User: The target is an ABM domain-containing protein from Actinomycetes: MSTERHIAIAQYRVKAGGEEKFKDVLRQHSATLRALGLITERPVEVFLGTERKLEGPFFVEIFEWAGGEEAVGLAHTHPQVTALWETIGELCEPRGGKPMFEFVGVAPLSLS

The starting binder is a nanobody: EVQLVESGGGLVQAGGSLRLSCVASGITFSRLIMAWYRQPPGNERDWVATIMTRSTKYADSVKGRFTVSRDNAKNTLYLQMNSLEPEDTATYYCWDQIRDIWGQGTLVTVSS

Predicted starting complex, target first:
């Protein structure tokens, strides 16, 4: 069983009123990661959600890093990716003691 | 294997200063999005600050007193804490937000 957590669950706490611009930036984010070969062919999924006891737009993006740590490291240094993450940070806000956005690493688990 | 190791915690009198370090090993240091969190005794982890490429953001409770910086040549993130108060007593953690990797923490105790 693989213990590597290549799937990212990105959680974004978006400022009210910035939702449309944020969605445009997310389209660029997934397109850029794919064009650079940093994510797999797994479809990128995006959800609008809520957080218990917190008000404000909350988005979730799920994607899979190609090659795990190597892809993550390349993303950290790539100017197109880092510019997108900076813009995402400007559109987001800390909320309830939690950061503007965060990427949670997960791996598939079989429950047969 | 990527590891984050915090250091520099200790006992300090109220009004004093302390500088925490977070050293990354196993990869090129993530320069783009790193965060400091703290966990007061008996409480949940609270966000303290996030450093990005072009900006740094702080929790209201620490603005003006704490400063985050980094030294990429040493793969080190710093938290400079000034004008410390007993309420700053906590275990302080650094966090690689994109890789979802936490350090083990360093304890800061501020006495009155």
């Amino acid at each position: 069983m693989s213990t590597e957590r290549h799937i990212a669950i990105a959680q974004y706490r978006v400022k009210a009123g910035g939702e449309e611009k944020f969605k445009d930036v997310l389209r660029q984010h997934s397109a850029t990661l794919r064009a650079l070969g940093l994510i797999t062919e797994r479809p990128v999924e995006v959800f609008l959600g809520t957080e218990r006891k917190l008000e404000g737009p909350f988005f979730v993006e799920i994607f899979e890093w190609a090659g795990g740590e190597e892809a993550v490291g390349l993303a950290h240094t790539h100017p197109q990716v880092t510019a997108l993450w900076e813009t995402i940070g400007e559109l987001c806000e800390p909320r309830g003691g939690k950061p503007m956005f965060e990427f949670v690493g997960v791996a598939p688990l079989s429950l047969s | 294997e990527v590891q984050l190791v915090e250091s520099g915690g200790g006992l300090v009198q109220a009004g004093g200063s302390l500088r925490l370090s977070c050293v990354a090993s196993g990869i090129t240091f993530s320069r783009l999005i790193m965060a400091w969190y703290r966990q007061p005794p008996g409480n949940e982890r609270d966000w303290v600050a996030t450093i990005m490429t072009r900006s740094t953001k702080y929790a209201d409770s620490v603005k003006g007193r704490f400063t985050v910086s980094r030294d990429n040549a040493k793969n080190t993130l710093y938290l400079q804490m000034n004008s410390l108060e007993p309420e700053d007593t906590a275990t302080y953690y650094c966090w690689d937000q994109i890789r979802d990797i936490w350090g083990q923490g360093t304890l800061v105790t501020v006495s009155s």

Where do they meet?

Advisor: The nanobody's CDR loops and part of its framework cover a site that includes the target's helical H76, W85 and E86, loop residues P99 and M100, and strand residues F101 and F103. Numbering is sequential along each chain, not by an antibody scheme. Every structure and outcome here is a computed prediction, with no binding measurements behind it. Each candidate is compared with the reference, the best design so far.

User: Take L32I and I33T in CDR1, with M52I and T53L in CDR2. The old residues contact target H76, W85, E86 and F101. Is this candidate at least as good as the reference?

Advisor: No, it is predicted to fall short. No reliable pose emerges, so contacts cannot explain the result or single out a mutation.

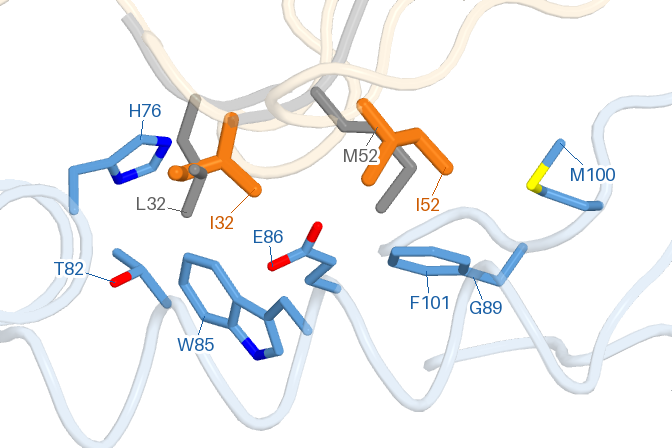
Binder M52I and L32I near target H76, W85, E86 and F101, with old side chains gray, new ones orange and target residues blue. The close-ups each come from a single predicted structure, whose polar contacts are dashed; the description keeps to bonds found in a majority of the models.

User: Consider I33A, T50Y, I98T and R99N. I33 touches target W85, and T50 touches M100. In CDR3, I98 packs against target H76, W85 and F103, while R99 touches V72 and pairs with E69. Do these reduce affinity?

Advisor: Yes, predicted affinity drops, and the binder's placement is uncertain. Losing two isoleucines beside target W85 may hurt, but that is a guess.

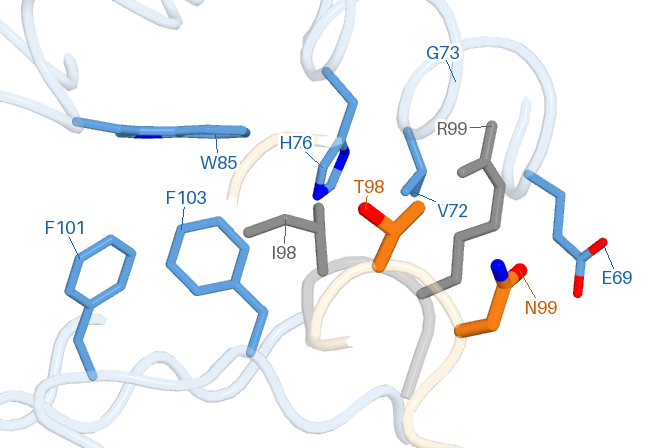
Binder I98T and R99N near target E69, H76, W85 and F103.

User: In CDR2, K57 rests against target M100. Does K57G strengthen or weaken the complex?

Advisor: It greatly strengthens the modelled complex and becomes the reference. Glycine only grazes target P94 and M100. Binder Y37 and W95 lose their packing, and W47 loses its backbone hydrogen bond to target G97. Added contact does not explain the gain; perhaps removing a long, charged side chain lets the binder settle differently.

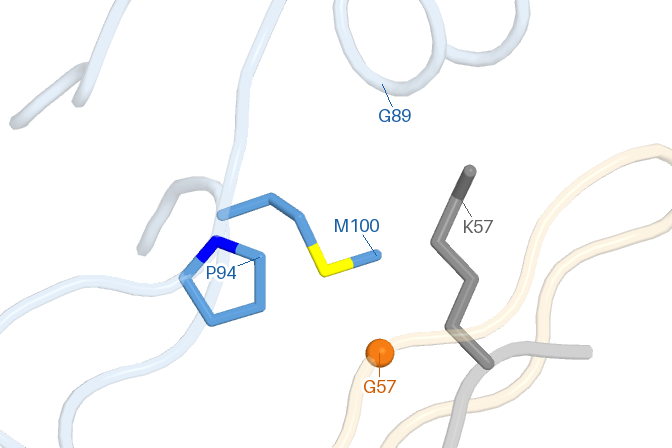
Binder K57G near target G89, P94 and M100.

User: S30 in CDR1 just brushes target H76. Is S30Q an upgrade or a downgrade?

Advisor: A sideways move in the prediction, so S30 stays. Glutamine finds no lasting contact, suggesting this position lies outside the core interface.

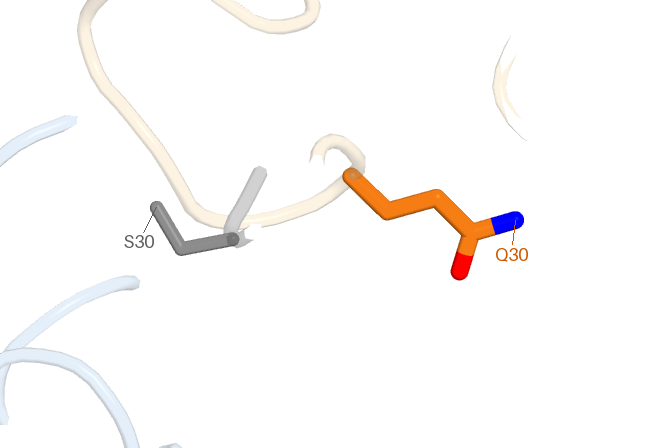
Binder S30Q, with the old binder overlaid on the new pose and no target residue close enough to draw.

User: What about S30L, L32Q, R54K and R99M? S30 and R99 skim target H76, and L32 packs against H76, T82 and W85. R54 has a backbone hydrogen bond to target E86 and a salt bridge to E90. Does this reach the reference's level?

Advisor: No, its predicted binding is weaker. L30 grazes target H76 and T77, and M99 gains packing on E69, V72 and G73. Q32 keeps only target H76, while K54 holds E86 but loses the bridge. A polar replacement for the leucine beside target W85 could be costly, though no mutation is isolated.

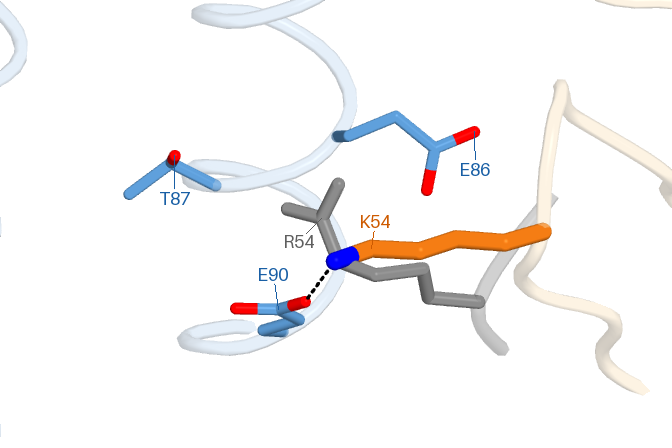
Binder R54K near target E86, T87 and E90.

User: S55 in CDR2 lightly touches target G89 and E90, and I98 packs against H76 and W85. Do S55V and I98M lower affinity?

Advisor: No, they raise predicted affinity, and both enter the reference. V55 packs against target G89 and E90, M98 lies against G73 and H76, and binder Q97 gains a hydrogen bond to H76. Valine plausibly fills the space over the helix left open by the target's glycine, but the pair shares the credit.

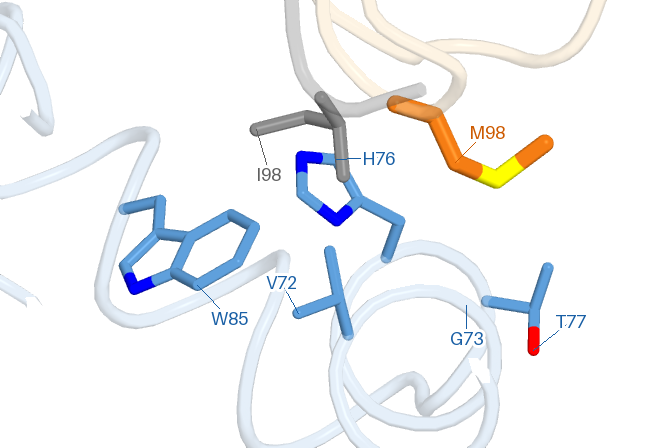
Binder I98M near target G73, H76, T77 and W85.

User: R54 packs against target E86, bonds to it through the backbone, and forms a salt bridge with E90. Does R54E tighten or loosen the complex?

Advisor: It loosens the predicted complex. E54 hardly reaches target E86, and binder Q97 loses its bond to H76, although binder R31 and V55 gain packing. Repulsion is the likely cause, since the new carboxylate sits near two target glutamates.

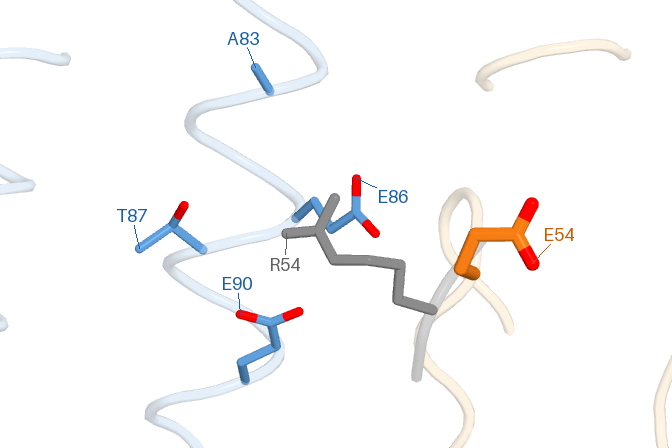
Binder R54E near target E86 and E90.

User: Consider M52V, T53G, Q97E and R99F. M52 packs against target W85, E86 and F101, T53 hydrogen-bonds to E86, and Q97 to H76. R99 has no stable partner. Upgrade or downgrade?

Advisor: A predicted upgrade, and all four carry forward. V52 retains target W85 and F101, G53 nearly lets go of E86, and F99 brushes R5. E97 bonds to and packs against target H76, and both E97 and M98 make backbone hydrogen bonds to R5. Binder L32 and I33 gain packing on target W85. Smaller CDR2 residues may let CDR1 close on the tryptophan, and glutamate may suit the nearby arginine, but these effects cannot be separated.

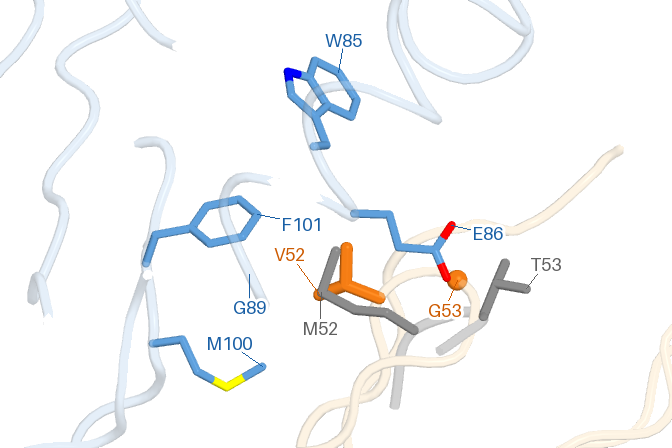
Binder M52V and T53G near target W85, E86 and F101.

User: Now I33V, G53R, R54N and M98S. I33 packs against target W85 and F101, G53 grazes E86, and R54 has a backbone bond and salt bridge to E86. M98 contacts target R5, G73, H76 and T77. Does this match the reference?

Advisor: No, the prediction puts it below. R53 bonds to target T82 and forms a salt bridge with E86, while N54 keeps only its backbone bond. V33 scarcely reaches target W85, S98 keeps just H76, and both bonds to R5 disappear. Thinner hydrophobic packing may outweigh the new polar contacts.

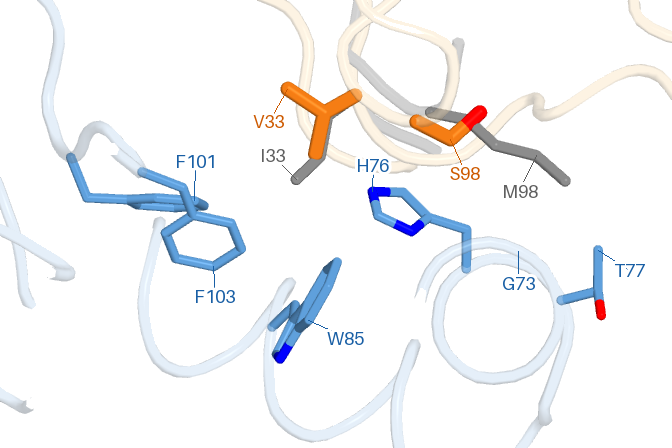
Binder M98S and I33V near target H76, W85 and F101.

User: E97 in CDR3 packs against and hydrogen-bonds to target H76, with a backbone bond to R5. Does E97Y cost affinity?

Advisor: Yes, computed affinity falls. Tyrosine packs against target H76 and F103 but makes neither hydrogen bond, and binder M98 loses R5 and T77. The ring seems a poor substitute for a compact polar partner to the histidine.

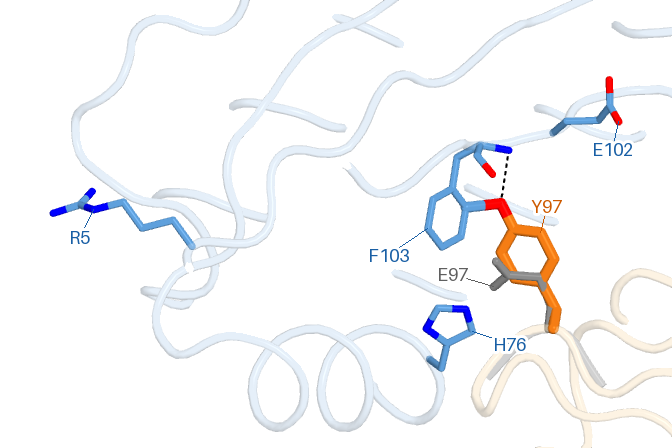
Binder E97Y near target R5, H76 and F103.

User: M98 lies against target G73, H76 and T77, with a backbone bond to R5. Does M98A strengthen or weaken the complex?

Advisor: Neither, as predicted, so M98 remains. Alanine touches only target H76, and both backbone bonds to R5 vanish. Those bonds and the long side chain appear dispensable, which points to the lost H76 bond, lost charge or added bulk as the trouble with E97Y.

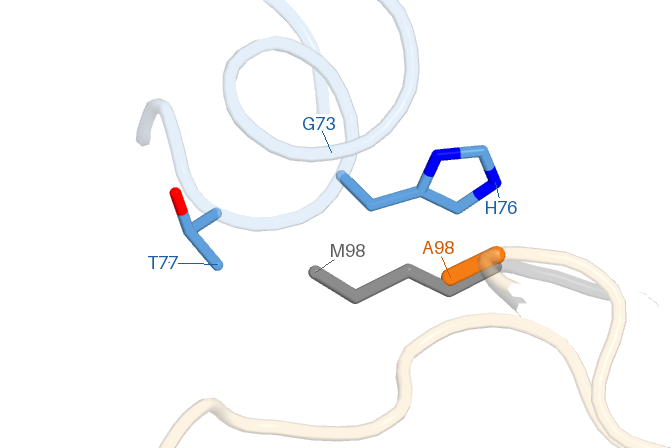
Binder M98A near target G73, H76 and T77.

User: Back at E97, with its bonds to target H76 and R5, is E97F a step up or down?

Advisor: A step down in predicted binding. Phenylalanine packs against target H76 and F103 and loses the same contacts as tyrosine. That suggests the problem is replacing glutamate with an aromatic ring, with or without a hydroxyl.

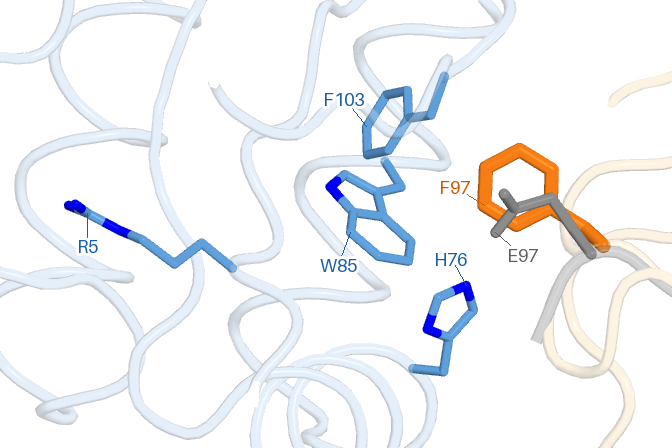
Binder E97F near target R5, H76 and F103.

User: S30 now has no consistent target contact. Does S30G hold up against the reference?

Advisor: Yes, it is predicted to match it roughly, and the reference is unchanged. Glycine also finds no partner. Like S30Q, this suggests the side chain matters little.

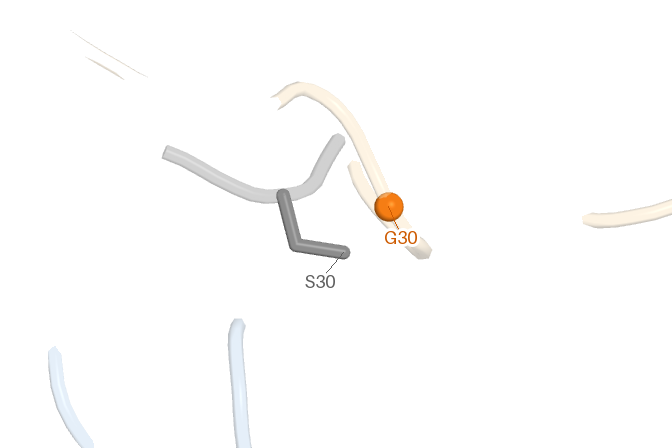
Binder S30G, with no target residue close enough to draw.

User: R54 holds target E86 through a backbone bond and a salt bridge. Does R54K alone reduce affinity?

Advisor: No, predicted affinity is about the same, and R54 stays. Lysine keeps the backbone bond without the bridge. Given R54E, retaining that bond and avoiding negative charge seem to matter more than the ion pair.

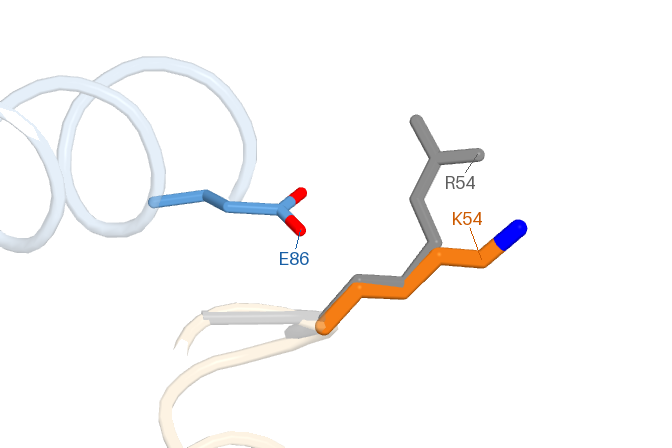
Binder R54K beside target E86.

User: Take T28P, G53R, F99H and D100R. T28 in CDR1 has no regular partner, G53 skims target E86, and F99 and D100 brush R5. Is the complex stronger or weaker?

Advisor: Weaker, in the prediction. R53 packs against target T82, A83 and E86, adding a hydrogen bond and salt bridge. P28 and H99 make no lasting contact, R100 grazes target F103, and both bonds to R5 go. Placing arginine near target R5 may be unfavorable, but the cause is unresolved.

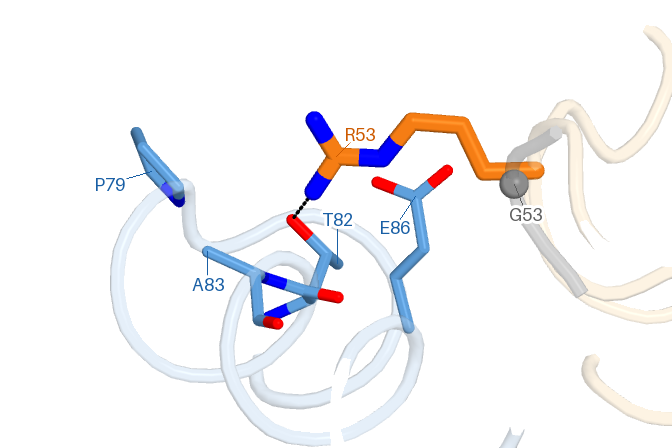
Binder G53R near target T82, A83 and E86.

User: V55 packs against target G89 and E90, while M98 contacts R5, G73, H76 and T77. Are V55H and M98T an upgrade or a downgrade?

Advisor: A predicted downgrade. H55 adds packing on target E86 and binder S30 bonds to H76, but T98 keeps only H76, binder I33 loses W85, and the R5 bonds go. Since M98A tolerates similar losses in CDR3, histidine's bulk may be shifting the binder, though threonine could also contribute.

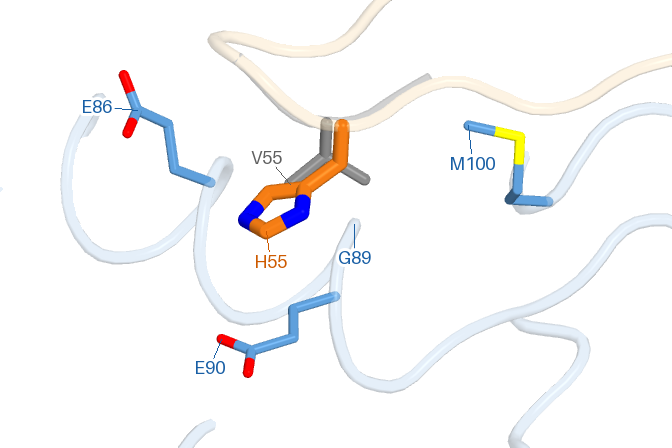
Binder V55H near target E86, G89 and E90.

User: Consider L32E, I33V, R54K and F99P. L32 packs against target T82 and W85, and I33 against W85 and F101. R54 bonds to target E86, and F99 grazes R5. Does this clear the reference's bar?

Advisor: No, it is expected to bind less well. E32 keeps only target T82, V33 scarcely meets W85, K54 retains its backbone bond, and P99 has no stable contact. The R5 bonds go, while binder S30, V55 and M98 gain some packing. R54K alone is neutral, so the loosened hold on target W85 is a plausible cause, though proline may also alter CDR3.

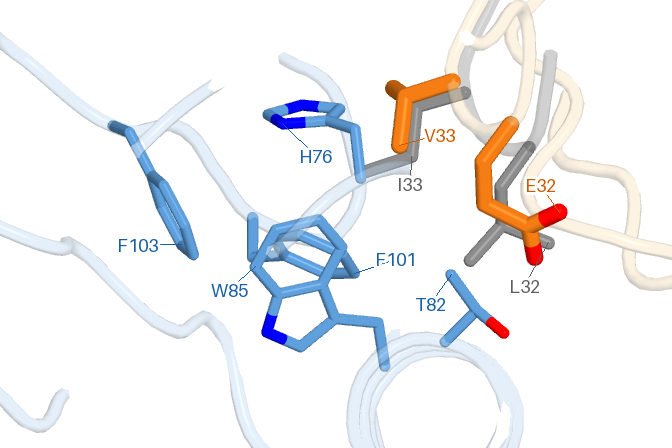
Binder L32E and I33V near target T82, W85 and F101.

User: Which design comes out best, and what does this target want?

Advisor: The best carries M52V, T53G, S55V, K57G, Q97E, I98M and R99F: EVQLVESGGGLVQAGGSLRLSCVASGITFSRLIMAWYRQPPGNERDWVATIVGRVTGYADSVKGRFTVSRDNAKNTLYLQMNSLEPEDTATYYCWDEMFDIWGQGTLVTVSS

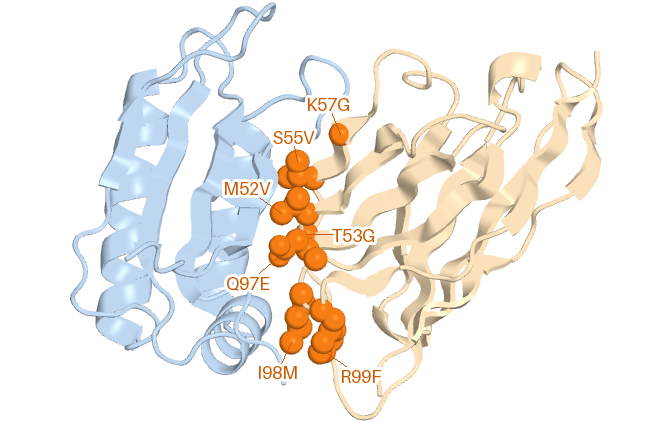
The whole final complex, with the target pale blue, the binder pale orange and side chains that differ from the start as orange spheres.

Its interface is confidently modelled, and its predicted binding is far better than the start's. The predictions favor hydrophobic side chains at binder positions 32, 33 and 52 around target W85 and F101, although the evidence comes from grouped mutations. Binder W47 and T50 cover the target loop from P94 to M100 but are not varied alone.

In CDR2, they favor glycine at 57, the clearest single gain, with compact residues at 53 and 55. Position 54 takes arginine or lysine, its backbone bonded to target E86. In CDR3, they favor glutamate at 97, hydrogen-bonded to target H76. Position 98 accepts methionine or alanine, and position 30 in CDR1 is permissive.

The predictions argue against glutamate at 54 and aromatic rings at 97. More tentatively, they discourage polar or shortened side chains at 32 and 33, and bulky ones at 53 and 55, even when these add contacts.